# Side-chain changes in a nanobody modelled against a BACON domain

The surface covered by this nanobody was mostly a set of β-strands and their adjoining loops on a BACON domain-containing protein from Bacteroidota. Every structure here was computed, and every effect on binding was judged from a predicted interface, with nothing measured.

Target sequence: MIKRIKKNKLNMTVFLFILSLFASCGPSDNFGYPSKIVFGREGGTRICSGTSSCYVVEITNYNGDGKTSQALTLDSLEVTYDWLTIKSKRPNRMQLEMTAAPNHTGKRRTLYVHGMVNNDAAEIKVVQY

Starting nanobody: QVQLQESGGGLVQAGGSLRLSCAASGSISSIGIMTWYRQAPGKQREWVATMTSLGILNYASSVEGRFTLSRDNAKNTVYLQMNSLKPEDTAVYYCNLFRGGTNYWGQGTQVTVSS

Here is the predicted structure of the unmutated complex.
């Protein structure tokens, strides 16, 4: 009886602790940005919108190689890495203009976009067929 | 699954220093967005510092100038160097990895600063 009570109490304690940790997390709504954007083989330009402004944008591959946006002017951000270009301008920094180059590789390819918002980041997975 | 392990906490006197580590392991090949939070007893969790995937740093005003983030990409580890510690810095420190649309949390490490 004591062993069963100890076992149940320990499992309940660990389970409740884990649930508590998950309930207290970072950017749960991705600051309104979509978690995924898809381009066709031809590429093109699409507007990706959120509810918060990004002040820095990074493009990385799965291995963490990539490039961070340059503050070329007070009003604009721009970064190009591999096949993807991202631009954002004032006054509507809640929009990311994404341009994908045509995909001539014959294989699906993926890049990750992180937009810094306040003290957190949005993440957008960008897939091209 | 990704697992995070914090280490480096302990007891120090005010004015002392500690270095916290957050090591990522499991199904991960690179560090995403790494963030330190802290929570004192009876208080809400507060943001401390964030490092982006390419190394852009941002600090809470309460710790700026005293705390420094760094990382070792080969070890998938982020460090928080805490200098000039104050009793107000006493808390459990948690690291968070945001990657692939998922937040991963460590178990926390206790930092206690005595006056």
């Amino acid at each position: 009886m004591i062993k069963r009570i100890k076992k149940n109490k320990l499992n309940m304690t660990v389970f409740l602790f884990i649930l508590s940790l998950f309930a207290s997390c970072g950017p749960s709504d991705n600051f309104g940005y979509p978690s995924k954007i898809v381009f066709g083989r031809e590429g093109g330009t699409r507007i990706c919108s959120g509810t918060s402004s990004c002040y820095v944008v990074e493009i990385t591959n799965y291995n963490g190689d990539g490039k961070t946006s340059q503050a070329l002017t007070l009003d604009s951000l721009e970064v190009t890495y591999d096949w993807l270009t991202i631009k954002s301008k004032r006054p509507n920094r809640m929009q990311l203009e994404m341009t994908a180059a045509p995909n001539h590789t014959g294989k699906r390819r993926t890049l990750y976009v992180h937009g810094m918002v306040n003290n957190d980041a949005a993440e957008i997975k960008v897939v091209q067929y | 699954q990704v697992q995070l392990q914090e280490s480096g906490g302990g007891l120090v006197q005010a004015g002392g220093s500690l270095r916290l580590s957050c090591a990522a392991s499991g199904s991960i090949s690179s560090i995403g967005i790494m963030t330190w939070y802290r929570q004192a007893p009876g208080k809400q969790r507060e943001w401390v510092a964030t490092m982006t995937s390419l190394g852009i740093l941002n600090y809470a005003s309460s710790v700026e100038g005293r705390f420094t983030l760094s990382r070792d990409n080969a070890k998938n580890t982020v460090y928080l160097q805490m200098n000039s510690l104050k009793p107000e810095d006493t808390a459990v420190y948690y690291c968070n990895l945001f990657r692939g649309g998922t937040n991963y949390w460590g178990q926390g490490t206790q930092v206690t600063v005595s006056s």

Residues are numbered sequentially along each chain, without an antibody numbering scheme. In the starting model, the binder's CDR2 loop gathered around target Glu58, CDR1 reached target Tyr62 and His114, and CDR3 met target Glu123. Framework residues made further contacts, including one with target Asn119. Each round altered the running best, initially the starting nanobody, and was compared with it.

Round 1. Phe98→Tyr in the binder's CDR3 was predicted to destabilize the complex. Phenylalanine had packed against target Glu123, whereas the tyrosine variant had no reliable pose. The added hydroxyl may have been hard to accommodate, but there were no dependable contacts to show this. Phe98 stayed.

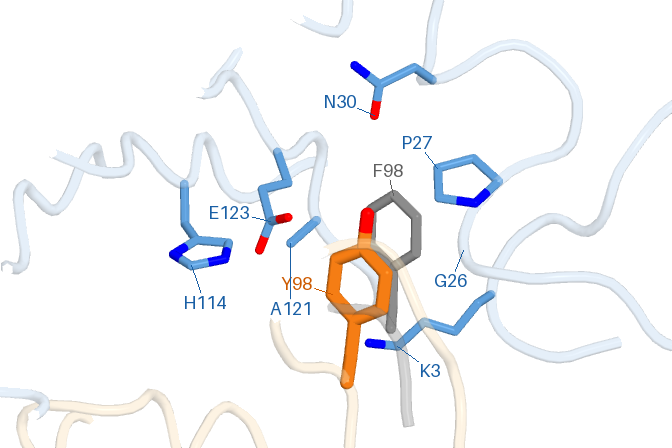
Binder Phe98→Tyr with target His114, Ala121 and Glu123; in the close-ups the old side chain is gray, the new one orange and target residues blue. Only one of the repeated predictions is pictured each time, with dashes for its possible hydrogen bonds; the description keeps to bonds found in a majority of the models.

Round 2. With Gly101→Pro, also in CDR3, the modelled interface deteriorated. The glycine backbone had hydrogen-bonded to target Glu123, and the variant could not be placed with confidence. Proline lacks an amide hydrogen and restricts the backbone, either of which could have disrupted that bond. Glycine was retained.

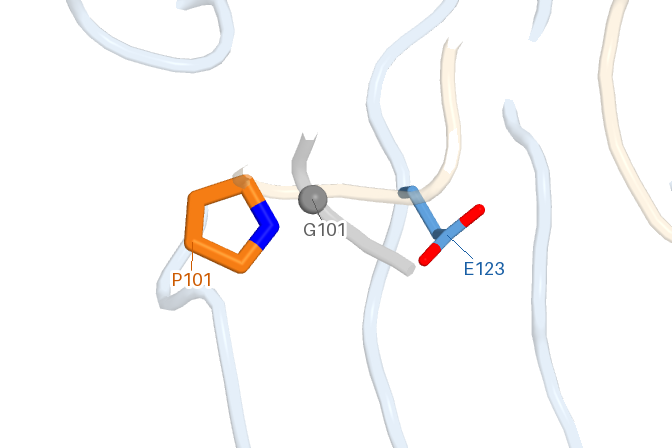
Binder Gly101→Pro with target Glu123.

Round 3. Arg99→Val in CDR3 underperformed in silico and was dropped. The arginine had only grazed target Tyr62 and Glu123, yet its replacement left the binding pose uncertain. Such light contacts did not explain the loss.

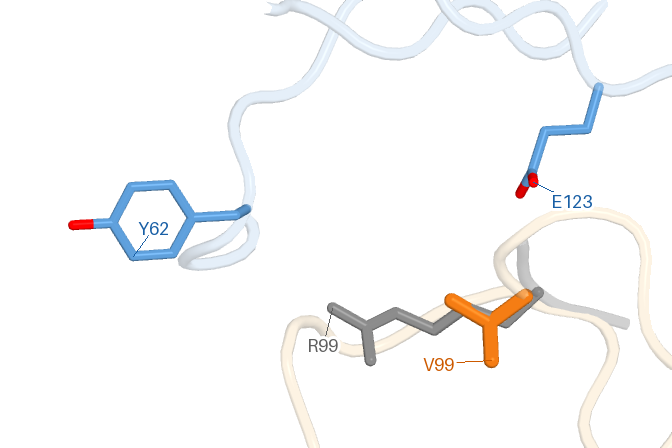
Binder Arg99→Val with target Tyr62 and Glu123.

Round 4. Ile31→Arg in CDR1 was expected to enhance affinity. Isoleucine had made no consistent contact with the target. In a shifted pose, arginine hydrogen-bonded to the backbone of target Tyr62 and lay against that residue and Gly64. Its length and hydrogen-bond donors probably let it reach a loop that isoleucine could not use. This variant became the running best.

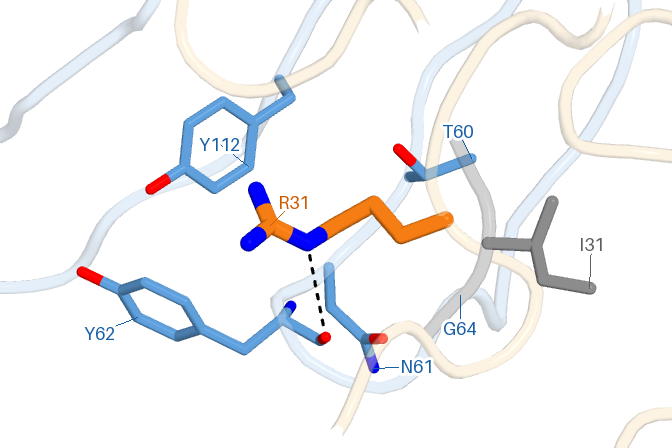
Binder Ile31→Arg with target Tyr62 and Gly64, the old binder laid onto the new pose.

Round 5. Leu54→Ile in CDR2 was predicted to be severely damaging. Leucine had nestled among target Glu58, Thr60, Gly66, Lys67 and Thr68, but isoleucine gave no trustworthy pose. Since these isomers differ in where they branch, the site appeared to need a particular shape as well as hydrophobicity. Leu54 remained.

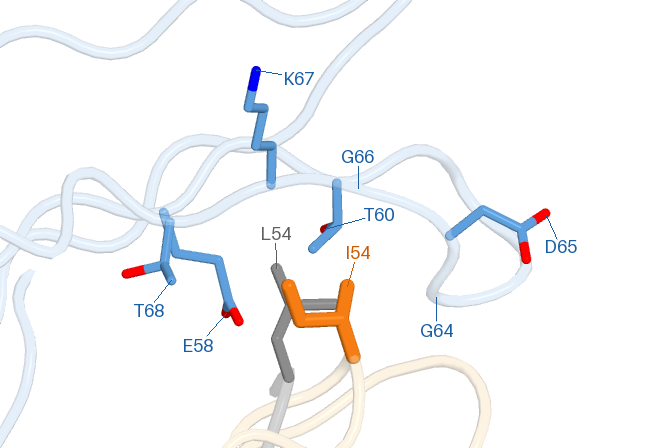
Binder Leu54→Ile with target Glu58, Thr60, Gly66, Lys67 and Thr68.

Round 6. The modelled interface improved greatly with Gly100→Leu in CDR3. Glycine had offered only a backbone hydrogen bond to target Glu123. Leucine preserved it and, as the pose adjusted, packed against target Tyr62 and Tyr112. Covering these aromatic rings with a nonpolar side chain was the likely source of the gain. Leu100 joined Arg31 in the running best.

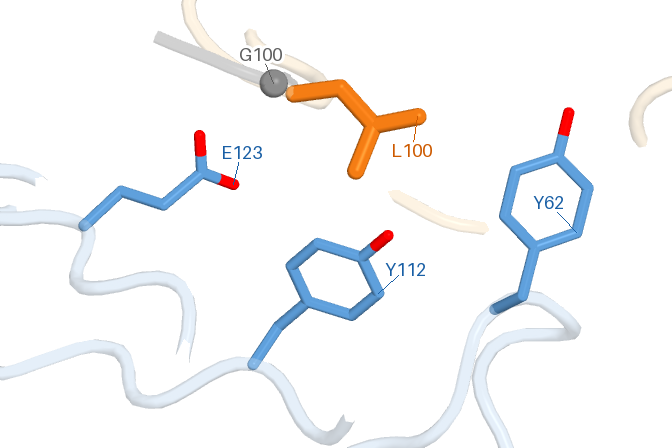
Binder Gly100→Leu with target Tyr62, Tyr112 and Glu123.

Round 7. Leu54→Asn was expected to reduce affinity. The binder shifted, and leucine's broad packing gave way to contact with target Lys67 and a hydrogen bond to Thr68. Binder Ser53 also gained a hydrogen bond to target Glu58. These polar contacts apparently failed to repay the lost nonpolar fit, and the change was discarded.

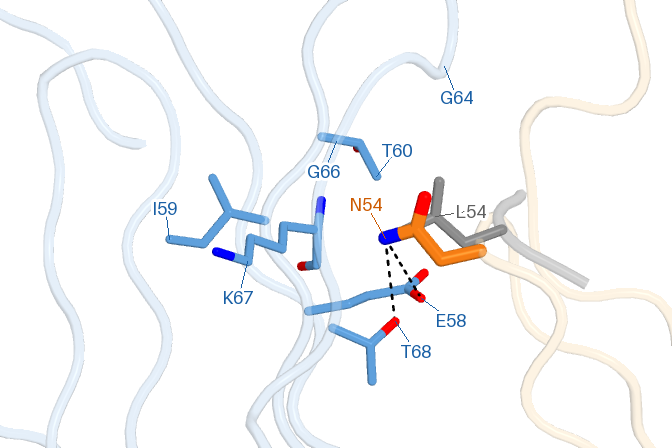
Binder Leu54→Asn with target Glu58, Thr60, Lys67 and Thr68.

Round 8. Thr52→Tyr in CDR2 was predicted to be tolerated, with no clear gain or loss. Threonine had hydrogen-bonded to target Glu58 and packed against Glu58 and Met116. Tyrosine kept the Met116 contact but bonded instead to target Tyr55 and the backbones of Asn118 and Asp120. In the altered pose, binder Thr50 bonded to the target Asn119 backbone, binder Ser53 bonded to target Glu58, and binder Ile56 met target Met116. One network seemed to have replaced another of similar worth, so Thr52 stayed.

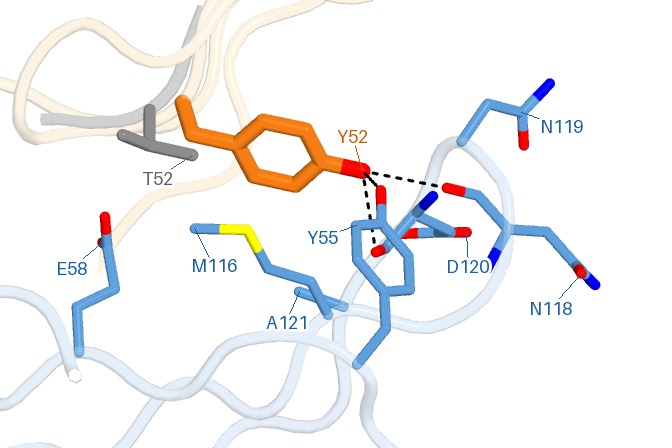
Binder Thr52→Tyr with target Tyr55, Glu58, Met116, Asn118 and Asp120.

Round 9. Ile33→His in CDR1 was predicted to destabilize the complex severely. Isoleucine had rested against target His114, and no credible pose emerged without it. A flat, polar imidazole may have been a poor substitute for an aliphatic group against the target's ring. Ile33 was kept.

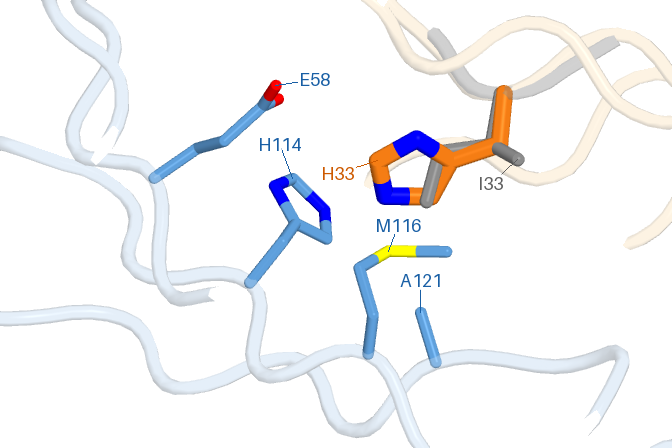
Binder Ile33→His with target His114, the variant laid onto the earlier design's pose.

Round 10. Leu54→Phe + Phe98→Asn, in CDR2 and CDR3, underperformed badly in silico. The pose moved, although binder Phe54 met the same target residues as leucine had. Binder Asn98 lost the packing on target Glu123 and merely brushed His114. Either extra bulk at 54 or the missing ring at 98 could have been responsible, and neither change was kept.

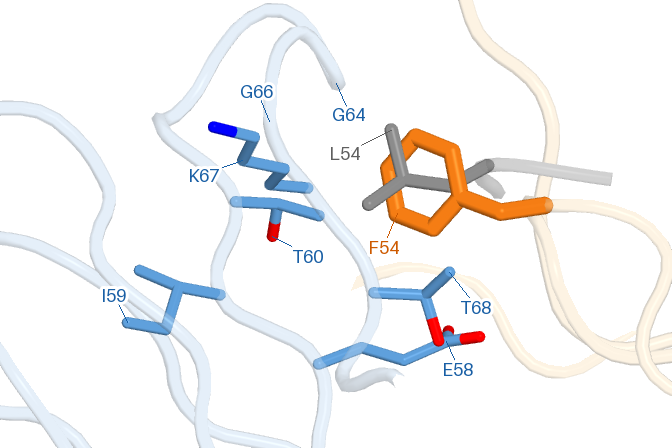
Binder Leu54→Phe with target Glu58, Thr60, Gly66, Lys67 and Thr68.

Round 11. Leu54→Gly + Arg99→Glu was expected to reduce affinity sharply. The pair removed the side chain lodged beside target Thr60 and Lys67 and reversed the charge at binder position 99, where arginine by now hydrogen-bonded to the target Tyr62 backbone. No dependable pose remained. Both changes were plausible causes, and both were dropped.

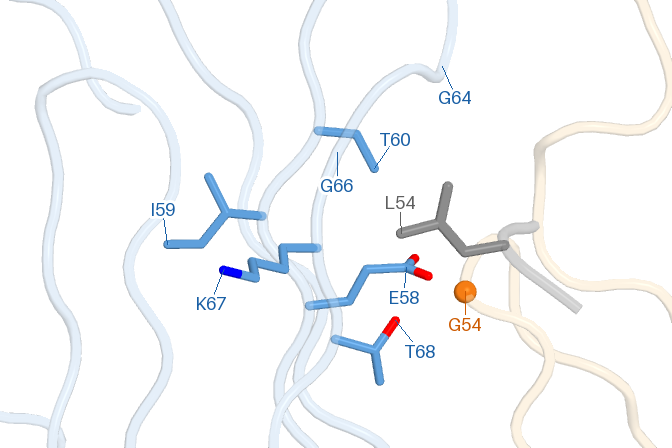
Binder Leu54→Gly with target Glu58, Thr60, Gly66, Lys67 and Thr68.

Round 12. Under Arg99→Met, the modelled interface deteriorated markedly. The hydrogen bond to the target Tyr62 backbone disappeared, and methionine made only glancing contact with target Glu123. Methionine is long and flexible but uncharged, so this result, like that with valine, suggested that the guanidinium group mattered. Arg99 stayed.

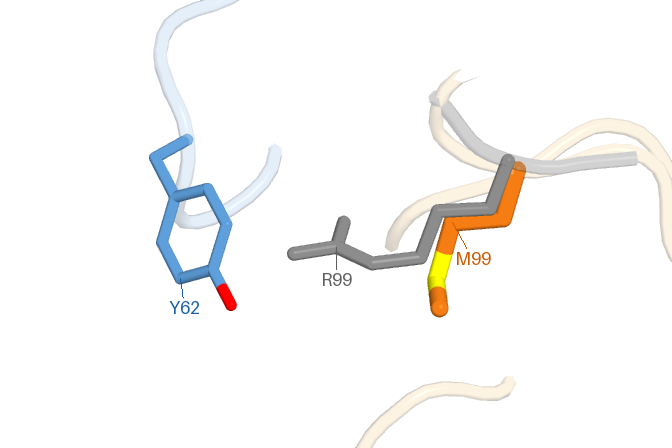
Binder Arg99→Met with target Tyr62.

Round 13. Arg31→Asp was predicted to be highly damaging. In the running best, arginine now only skimmed target Asn63 and Gly64. Aspartate formed a hydrogen bond to the Gly64 backbone, but the pose shifted and binder Asn58, in CDR2, lost its bond to target Tyr55. The short, acidic side chain may have made its local contact at the expense of the wider fit. Arginine was retained.

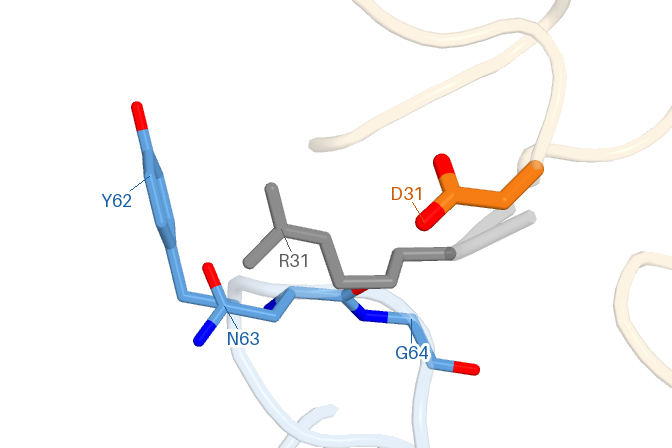
Binder Arg31→Asp with target Tyr62, Asn63 and Gly64.

Round 14. Phe98→Leu + Leu100→Arg in CDR3 was predicted to destabilize the complex substantially. Binder Leu98 made only faint contact with target His114, Ala121 and Glu123, where phenylalanine had packed on Glu123. Binder Arg100 still lay against target Tyr62 and Tyr112 and added hydrogen bonds to Tyr62, but the backbone bond to Glu123 was gone. Loosening around that glutamate was a possible cause, though the two changes could not be separated. Both were rejected.

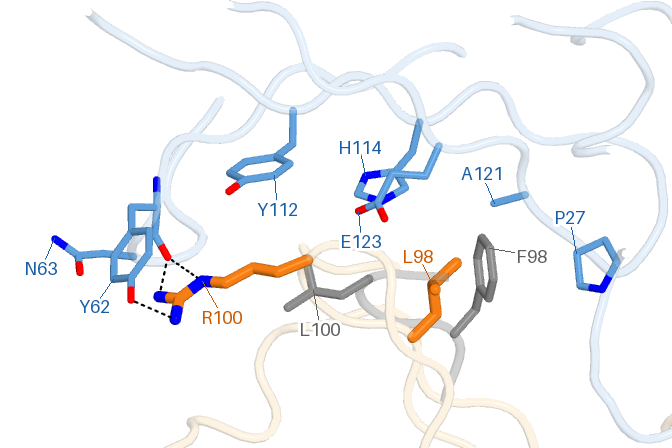
Binder Phe98→Leu + Leu100→Arg with target Tyr62, Tyr112, His114, Ala121 and Glu123.

Round 15. Gly101→Asp underperformed in silico. The backbone hydrogen bond to target Glu123 survived in a shifted pose, so the contacts alone did not account for the result. Aspartate may have repelled the glutamate or, like proline, disfavored a conformation open to glycine. Gly101 remained.

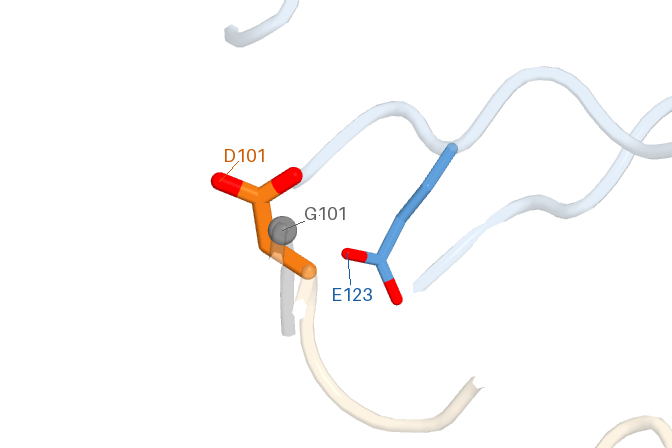
Binder Gly101→Asp with target Glu123.

Round 16. Ser53→Ile in CDR2 was predicted to be advantageous. Serine had been making only marginal contact with target Glu58 and Thr60. Isoleucine packed against target Thr60, Gly64 and His114, and as the pose moved, the backbone of binder Leu54 gained a hydrogen bond to target Glu58. The larger, nonpolar side chain probably filled unused space and helped seat the loop. Ile53 entered the running best.

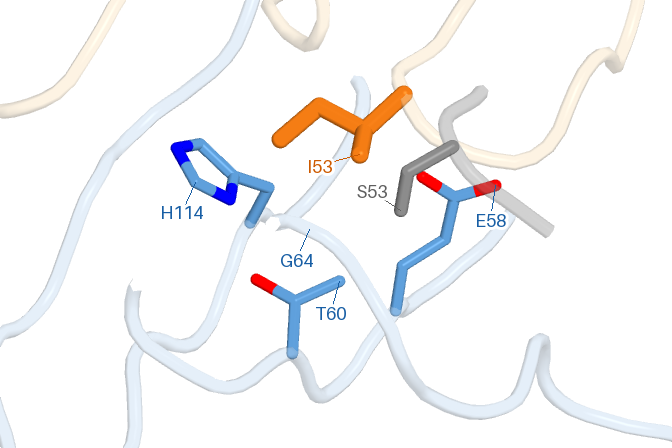
Binder Ser53→Ile with target Glu58, Thr60, Gly64 and His114.

Round 17. Asn58→Gly in CDR2 left the predicted affinity about the same. The pose shifted, the hydrogen bond to target Tyr55 was lost, and glycine found no lasting contact. That bond apparently contributed little, perhaps because water could satisfy the same groups. The running best was unchanged.

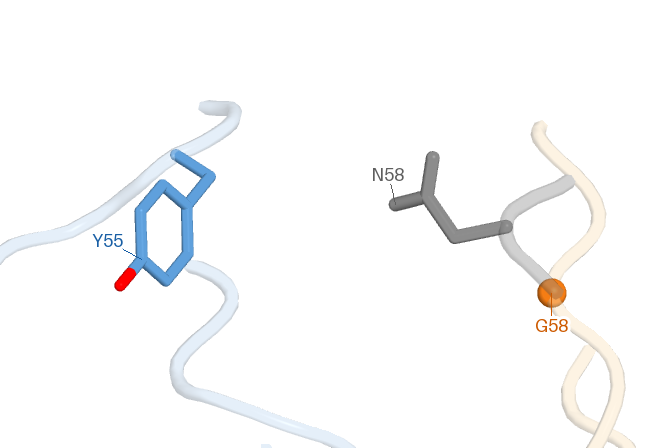
Binder Asn58→Gly with target Tyr55.

Round 18. Asn58→Phe + Asn103→His, in CDR2 and CDR3, was predicted to stabilize the complex. Binder Phe58 exchanged the hydrogen bond to target Tyr55 for packing against Tyr55, Val56 and Met116, a patch chemically suited to an aromatic ring. Binder His103 rested on target Gly26, whereas asparagine had scarcely reached target Arg4. With the shift in pose, binder Phe98 also packed against target Ala121. Neither change was tested alone, so the gain belonged to the pair, and both were carried forward.

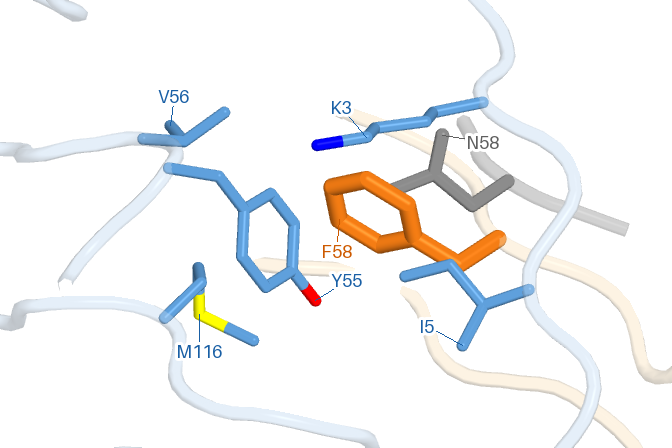
Binder Asn58→Phe with target Tyr55, Val56 and Met116.

The best design overall carried Ile31→Arg + Ser53→Ile + Asn58→Phe + Gly100→Leu + Asn103→His. It far outperformed the starting nanobody in silico, and its interface was predicted with confidence. In this model, binder Arg31 had settled against target Asn63 and hydrogen-bonded to its backbone.

Final nanobody: QVQLQESGGGLVQAGGSLRLSCAASGSISSRGIMTWYRQAPGKQREWVATMTILGILFYASSVEGRFTLSRDNAKNTVYLQMNSLKPEDTAVYYCNLFRLGTHYWGQGTQVTVSS

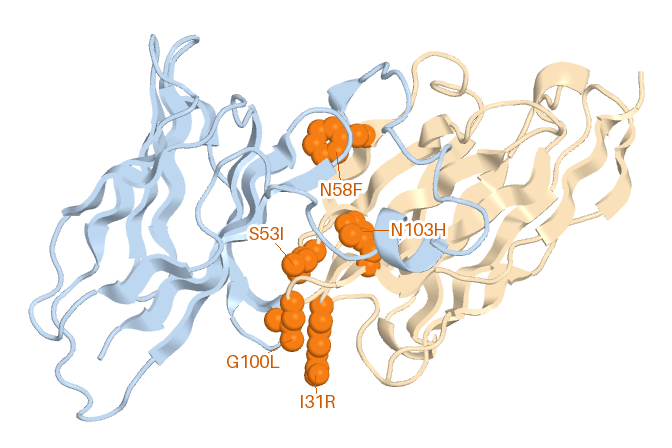
The whole final complex, with the target pale blue, the binder pale orange and side chains that differ from the start as orange spheres.

Against this target, the predictions favored well-fitted nonpolar side chains around hydrogen bonds to target Glu58 and Glu123. On the binder, that meant Leu100 over target Tyr62 and Tyr112, Ile33 and Ile53 against target His114, Leu54 between target Thr60 and Lys67, and Phe98 beside target Glu123. They also favored long, basic side chains at binder positions 31 and 99, near the target's Tyr62–Asn63 loop, and glycine at binder position 101. Binder Phe58 and His103 were favored as a pair, while binder position 52 accepted either threonine or tyrosine.

The predictions argued against β-branching or a polar amide at binder position 54, histidine at 33, tyrosine at 98, nonpolar replacements at 99, aspartate at 31 or 101, and proline at 101. An added hydrogen bond was no assurance of a better modelled interface, particularly when existing packing or another bond was given up for it.